The target is a PadR family transcriptional regulator from Bacillales.

Target sequence: MDKEMMKGSIDLLILALLAQEDMYGYDIAKRIKKESNHLYKMSEGTLYPALKRLEGKGYLVSYWQETKAGKKRKYYSLTENGKELYKQKVEEWQKVNALVVRVTTRGRLLV

Starting minibinder sequence: MRELIRRQLRRMRERLRARGYPVPDDDDEDDIREATGDVIDQGDEELAEWLRINLEIVEELQRQ

Here is the predicted structure of the unmutated complex.
Amino acid sequence: MDKEMMKGSIDLLILALLAQEDMYGYDIAKRIKKESNHLYKMSEGTLYPALKRLEGKGYLVSYWQETKAGKKRKYYSLTENGKELYKQKVEEWQKVNALVVRVTTRGRLLV
Amino acid sequence: MRELIRRQLRRMRERLRARGYPVPDDDDEDDIREATGDVIDQGDEELAEWLRINLEIVEELQRQ
């Protein structure tokens, strides 16, 4: 998995997962690894600064909650601004993806 | 192999506690990983790097 390509998608990946459910910090990294078929592991040094940055900008809030195992962990939830950012980033990604597909298939979809 | 992983996790837990970071007394790796987040957020670069290296050791032991 290309590290440079993944760096550009870090915020989108975090937002996309939190759009599905609230999660504690490291569970986000575990889920990304699982969804990538174990090809990408997000380090703590990438994960936690991104969470802090997104929360500082008002896209996430954090709160303490017990896991199913009864452990107290810091969960993250999207704010309304976070949900809006997620939708914007998905639309932007889809436009870039559509352009790449069109160029690399040279109109295969149009011919 | 499980005992080596447990000893490594205990070592990391003890060092985190010595630096004032609360960590539950169990073998749950996620507790160390969450505490690493606290270390990073506090700007404790020396401990964060030590934890990164030792968590890589745990991952390597788990692959064996």
């Amino acid at each position: 998995m290309d590290k440079e390509m993944m760096k550009g998608s870090i915020d989108l990946l975090i937002l996309a997962l939190l759009a599905q459910e609230d999660m504690y910090g490291y569970d986000i990294a575990k889920r990304i690894k699982k969804e990538s078929n174990h090809l990408y592991k997000m380090s703590e040094g990438t994960l936690y600064p991104a969470l802090k940055r997104l929360e500082g900008k008002g896209y996430l809030v954090s709160y303490w909650q017990e896991t199913k195992a009864g452990k107290k962990r810091k969960y993250y939830s999207l704010t309304e601004n976070g949900k809006e950012l997620y939708k914007q980033k998905v639309e932007e990604w889809q436009k870039v993806n559509a352009l790449v597909v069109r160029v690399t298939t040279r109109g295969r979809l149009l011919v | 192999m499980r005992e080596l992983i447990r000893r490594q996790l205990r070592r990391m837990r003890e060092r985190l506690r010595a630096r004032g970071y609360p960590v539950p007394d169990d073998d749950d790796e996620d507790d160390i990983r969450e505490a690493t987040g606290d270390v990073i957020d506090q700007g404790d670069e020396e401990l964060a790097e030590w934890l990164r290296i030792n968590l890589e050791i745990v991952e390597e032991l788990q692959r064996q």

All structures and binding effects described here come from computation, not measurement.

## Trial 1: D28W/R33F

Does D28W/R33F disrupt the binder's association with the target? The comparison is with the reference, the best design so far, which is now the starting sequence. Its loop residue D28 forms salt bridges with target K71 and R73, while R33 in helix 2 pairs with target E44 and hydrogen-bonds to Y26.

Yes, association is predicted to suffer, and the edits are dropped. The variant cannot be placed reliably, but neither aromatic side chain can replace a salt bridge, which may explain the loss.

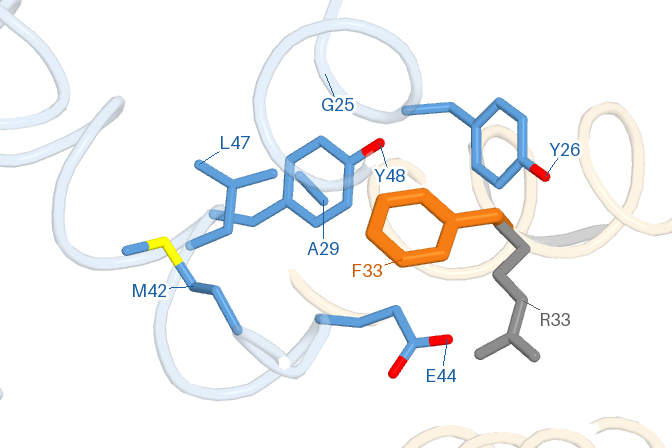
R33F near target Y26, E44 and Y48, with the old side chain gray, the new one orange and target residues blue. Only one of the repeated predictions is pictured each time, with dashes for its possible hydrogen bonds; a bond that most other predictions lack is treated as absent in the text.

## Trial 2: E34I/L55F

Can you tell me whether E34I/L55F improves or worsens binding? Binder E34, in helix 2, hydrogen-bonds to target Y48 and the backbone of Y26. L55, in helix 3, only grazes target E44.

It greatly worsens predicted binding, and no dependable complex emerges. Isoleucine cannot make those hydrogen bonds, a plausible cause, though L55F may contribute.

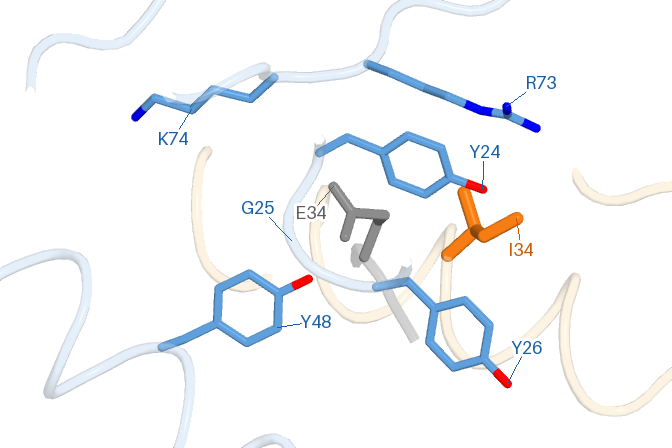
E34I beside target Y24, Y26 and Y48.

## Trial 3: D30Q

Can D30Q be regarded as beneficial for engaging the target? Binder D30, in helix 2, hydrogen-bonds to target Y24 and forms salt bridges with K30 and R73.

No, it is predicted to be highly detrimental, leaving the binder's placement uncertain. Glutamine can still hydrogen-bond but is longer and neutral, so this basic patch probably favors aspartate's charge, its short reach, or both.

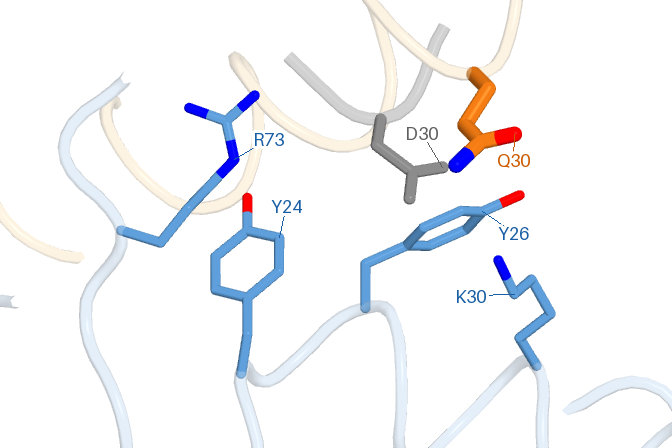
D30Q among target Y24, Y26, K30 and R73.

## Trial 4: D26E/D31N

Assuming the D26E/D31N variant were built, would it beat the reference at binding? Binder D26, in the loop, forms a salt bridge with target K71, and D31, in helix 2, pairs with target K71 and R73.

Probably not; it is predicted to fall far short. There is no trustworthy bound structure to inspect. Asparagine may give up the salt bridges at position 31 without offering anything in return, but the two edits cannot be separated.

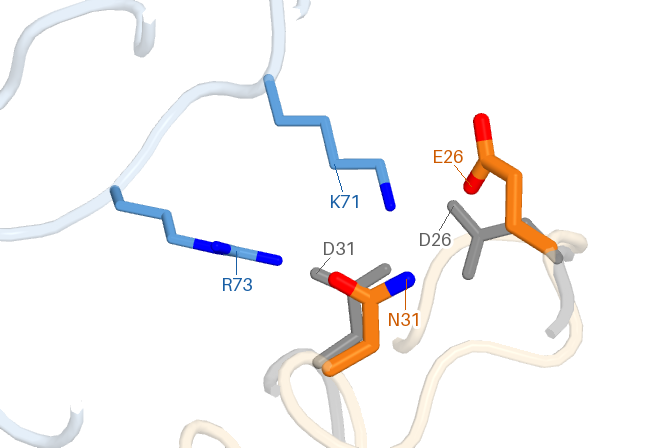
D26E/D31N laid onto the reference's pose, near target K71 and R73.

## Trial 5: E34A/E59L

Does E34A/E59L make this a better binder? Binder E34 hydrogen-bonds to target Y26 and Y48, while E59, in helix 3, forms a salt bridge with target K41.

No, a much worse one in the prediction, with no settled binding mode. Removing carboxylates at two separate polar sites likely costs more than the nonpolar replacements can return.

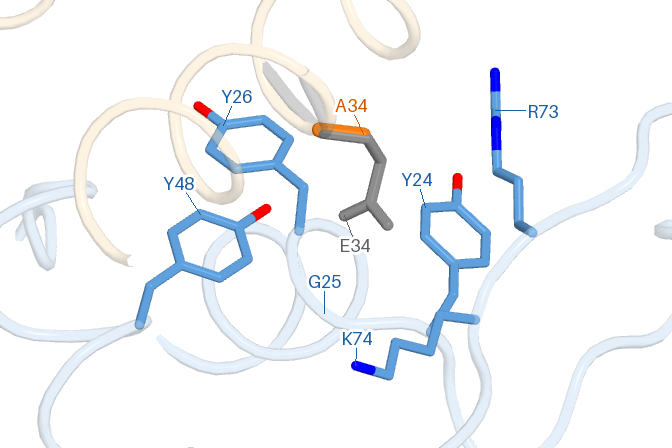
E34A overlaid on the reference's pose, with target Y24, Y26 and Y48.

## Trial 6: D26V/D31Y

Does D26V/D31Y disrupt association with the target? Both binder aspartates pair with target K71, and D31 also reaches target R73.

Yes, modelled association is severely disrupted, and the binder finds no convincing position. The contacts do not reveal whether the loop valine, the tyrosine or the combined loss of charge is responsible.

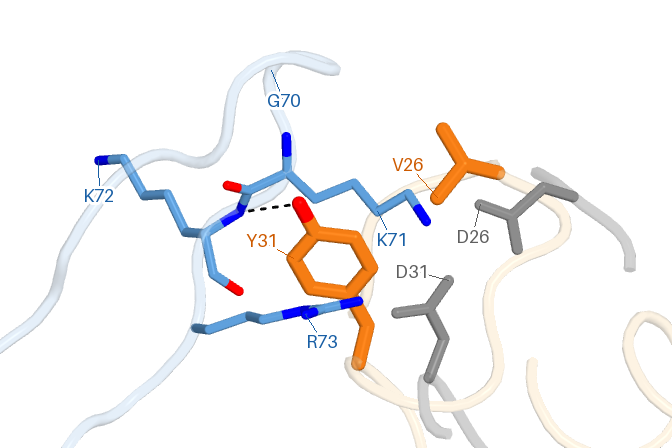
D26V/D31Y alongside target K71, K72 and R73.

## Trial 7: D26N/D41N

Can you tell me whether D26N/D41N improves or worsens binding? Binder D26 has its salt bridge to target K71, and D41, in helix 2, hydrogen-bonds through its backbone to target K52.

It improves predicted binding, and this variant becomes the reference. N26 hardly meets target K71, but N41 keeps the backbone bond and now rests against target Y48 and K52. Binder E34 also gains packing with Y48. The closer fit around this tyrosine may outweigh the lost salt bridge, although neither edit is tested alone.

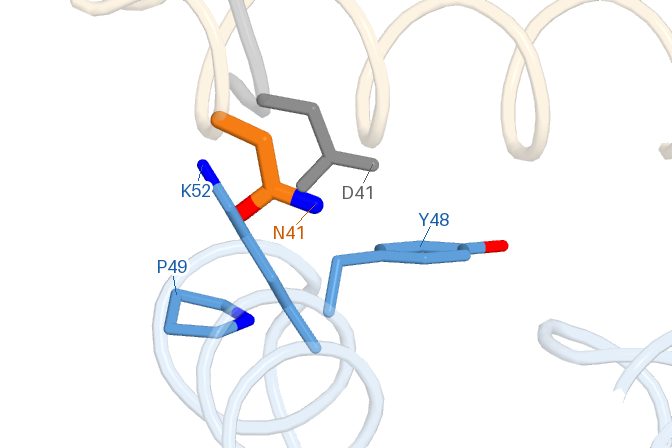
D41N next to target Y48, P49 and K52.

## Trial 8: E34Q

Can E34Q be regarded as beneficial for engagement? Binder E34 now lies against target Y24 and Y48, hydrogen-bonding to Y48 and the Y26 backbone.

No, the computed effect is strongly detrimental, and the bound arrangement is unresolved. Glutamine has nearly the same shape as glutamate, which suggests that this site needs a charged carboxylate, a strong acceptor for a backbone NH and a tyrosine hydroxyl.

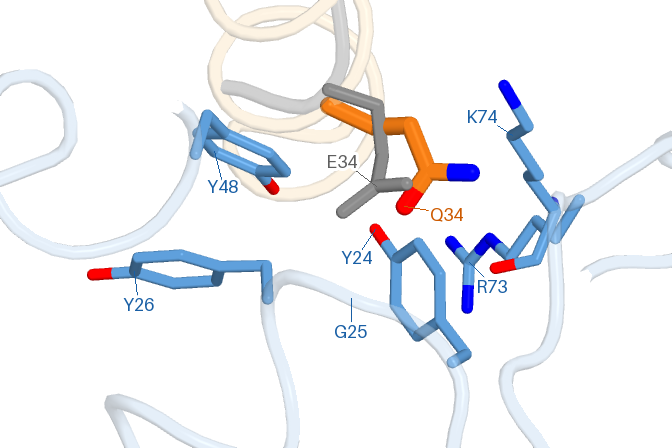
E34Q facing target Y24, Y26 and Y48.

## Trial 9: R33K/E59S

If R33K/E59S were built, would it bind better than the reference? Binder R33 lies against target Y26, hydrogen-bonds to it and pairs with E44. Binder E59 pairs with target K41.

Probably not; it is expected to fall well behind, with no reliable docking. Lysine keeps the charge but lacks arginine's flat, multipronged hydrogen-bonding group, and serine cannot form a salt bridge. Either loss could matter.

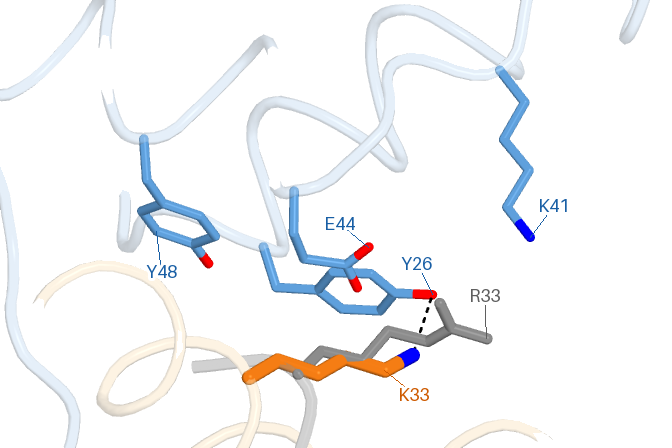
R33K with target Y26, K41, E44 and Y48.

## Trial 10: R33H/I40T

Does R33H/I40T make the design a better binder? Binder R33 engages target Y26 and E44, while I40, further along helix 2, sits against target E44, G45 and P49.

No, a worse one by prediction. H33 still touches target Y26 but no longer hydrogen-bonds to it, and its link to E44 is a hydrogen bond instead of a salt bridge. T40 retains only target P49. Both smaller side chains appear to cover this surface less fully.

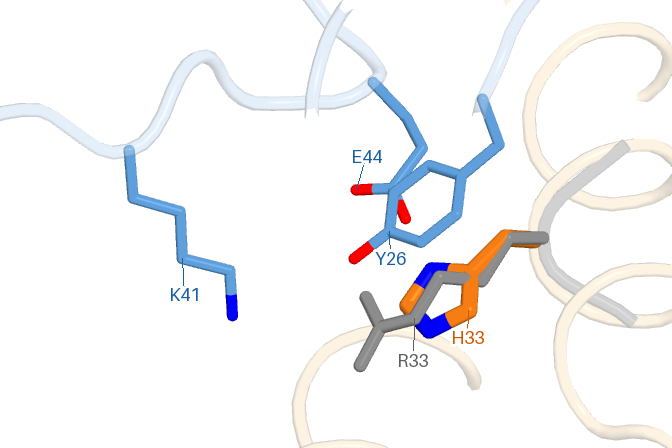
R33H near target Y26, K41 and E44.

## Trial 11: E34D

Does E34D disrupt the binder's association? The binder's glutamate contacts the rings of target Y24 and Y48 and hydrogen-bonds to Y48 and the Y26 backbone.

No, association is predicted to be promoted, and E34D joins the reference. D34 keeps both hydrogen bonds with less packing. Binder D30 gains contact with target Y26, while binder D28 loses its salt bridge to target K71. The shorter acid may make the same bonds with less flexibility, letting the helix seat better.

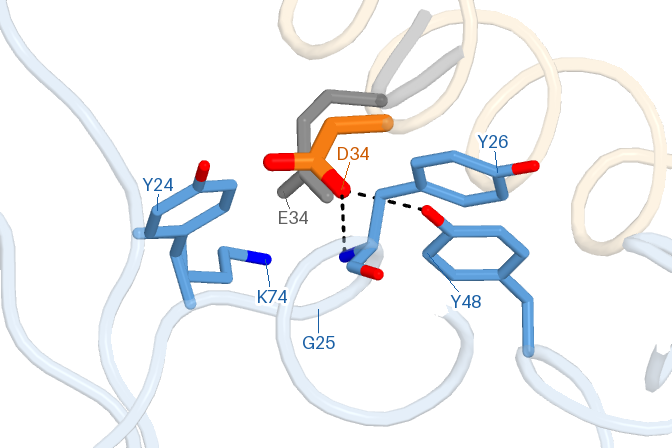
E34D beside target Y24, G25, Y26 and Y48.

## Trial 12: D30T/I40T

Can you tell me whether D30T/I40T helps or harms binding? Binder D30 hydrogen-bonds to target Y24, touches Y26 and pairs with K30. Binder I40 rests on target E44 and P49.

It harms predicted binding badly, and no clear complex forms in the model. Losing the charge at position 30 is a likely cause, as with D30Q, but I40T also appears in an earlier unfavorable pair.

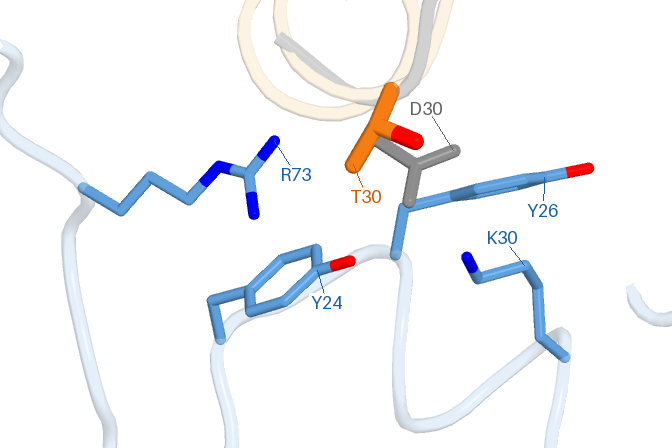
D30T placed on the reference's pose, among target Y24, Y26, K30 and R73.

## Trial 13: D31K/N41R

Can D31K/N41R be considered beneficial for engagement? Binder D31 now pairs with target R73 alone. Binder N41 nestles against target Y48 and K52 and hydrogen-bonds to the Y48 backbone.

No, it is computed to be very detrimental, and the binder's position is in doubt. Both edits put positive charge near basic target residues, so repulsion is a reasonable explanation.

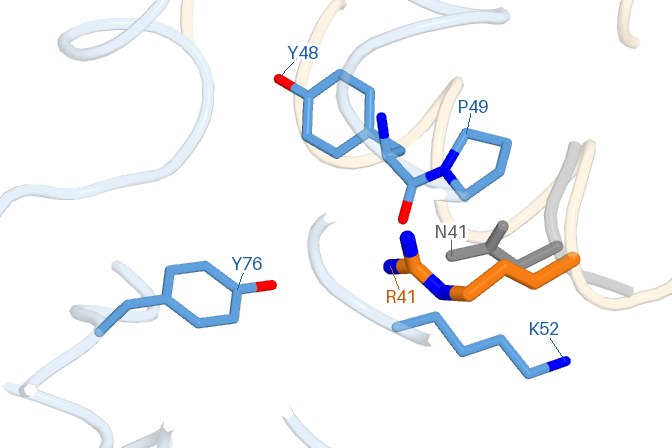
N41R superimposed on the reference's pose, near target Y48, P49, K52 and Y76.

## Trial 14: D31F/E59D

Assuming D31F/E59D were made, would it outdo the reference? Both binder acids form salt bridges, D31 with target R73 and E59 with target K41.

Most likely, yes; predicted binding improves, and both edits are carried forward. F31 lies against target K71 and R73, while D59 preserves the bridge to K41. Lysine and arginine have long hydrocarbon stems that can support an aromatic ring, which may more than repay the lost charge pair. E59D could share the credit.

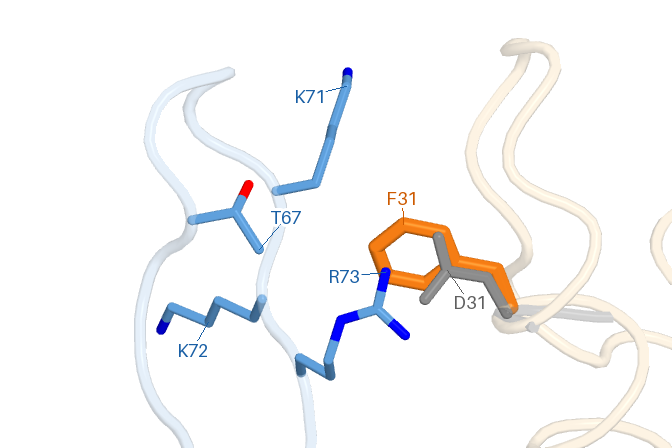
D31F alongside target T67, K71, K72 and R73.

## Trial 15: F31Q/L55Q

Does F31Q/L55Q make for a better binder? Binder F31 leans on target K71 and R73, whereas L55 just brushes target E44.

No, a far worse one is predicted. Q31 only skims target K72 and R73, and Q55 makes no lasting contact. Binder P24 and T36 lose their packing against target K71 and E44, respectively. Binder D28 gains contact with K71 and D30 a salt bridge to R73, apparently too little compensation. Loss of the ring seems the likelier cause.

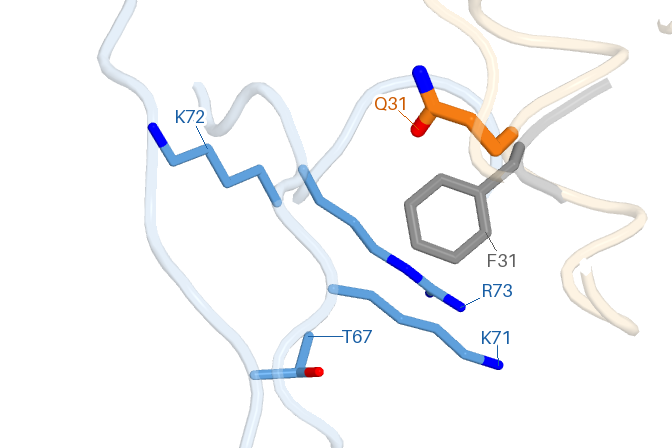
F31Q near target K71, K72 and R73.

## Trial 16: D28P/F31M

Does D28P/F31M disrupt association? Binder D28 forms a salt bridge from the loop to target R73, and F31 covers target K71 and R73.

Yes, predicted association drops sharply. P28 and M31 make only glancing contact with that strand, although binder L55 and D59 gain packing against target E44 and K41. Flexible methionine may be a poor substitute for a flat ring, while proline removes a charge and could reshape the loop.

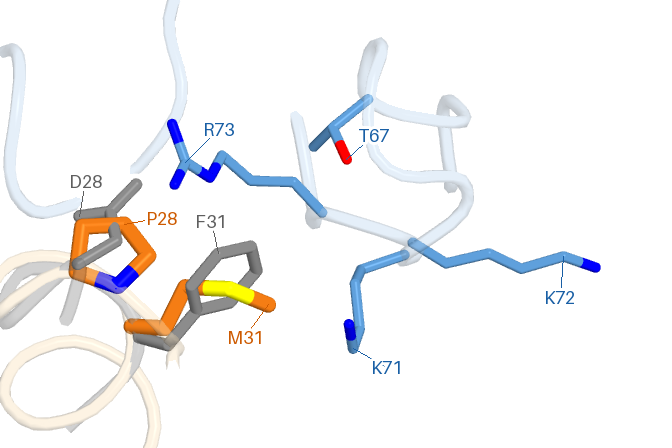
D28P/F31M beside target K71, K72 and R73.

## Trial 17: R33M/I40V

Can you tell me whether R33M/I40V improves or worsens binding? Binder R33 bonds to target Y26 and E44, and I40 fits against target E44 and P49.

It worsens computed binding greatly, leaving no credible bound arrangement. Methionine lacks arginine's polar group and valine trims the nonpolar contact, so both may contribute.

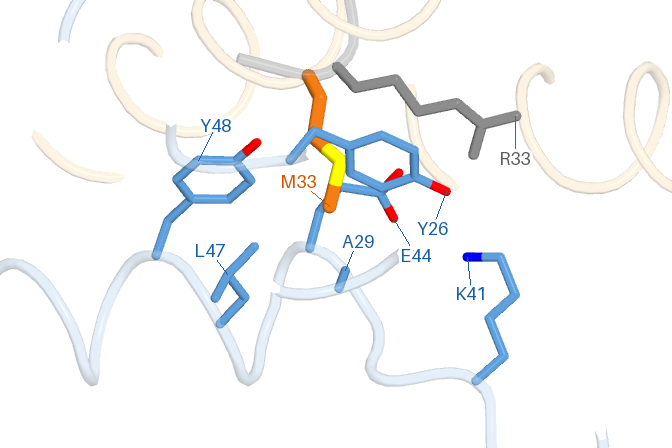
R33M laid onto the reference's pose, with target Y26, K41, E44 and Y48.

## What does this target want from a binder?

The best design carries D26N/D31F/E34D/D41N/E59D. It is predicted to bind far better than the start, with a confidently modelled interface.

Final sequence: MRELIRRQLRRMRERLRARGYPVPDNDDEDFIRDATGDVINQGDEELAEWLRINLEIVDELQRQ

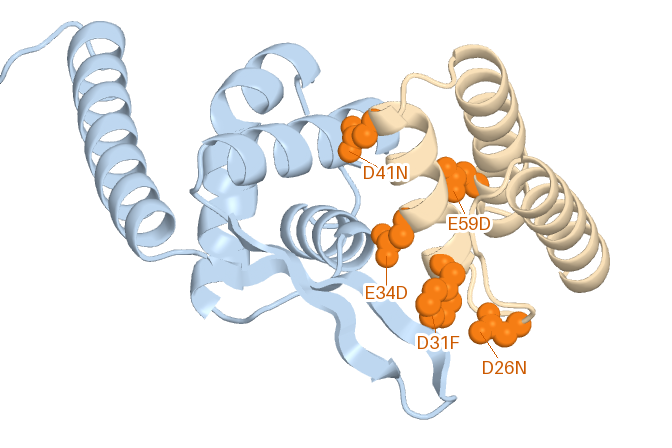
The whole final complex, with the target pale blue, the binder pale orange and side chains that differ from the start as orange spheres.

The predictions favor a binder whose helix 2 presents short acids to the target's tyrosines. Single edits give the clearest evidence. At binder position 34, which bonds to target Y48 and the Y26 backbone, aspartate beats glutamate and glutamine does far worse. At position 30, facing target Y24 and K30, aspartate is much preferred to glutamine.

The other preferences rest on paired edits and are less certain. They favor binder R33 against target Y26 and E44, I40 against target E44 and P49, and neutral N41 against target Y48 and K52. Phenylalanine at 31 suits target K71 and R73, though tyrosine paired with D26V fares poorly, so an aromatic ring is no guarantee. At the edges, binder D28 and D59 supply acids for target R73 and K41.

The predictions argue against removing the charge at binder position 30 or 34, replacing R33, shrinking I40, exchanging F31 for a flexible side chain, or placing positive charges at 31 and 41 together.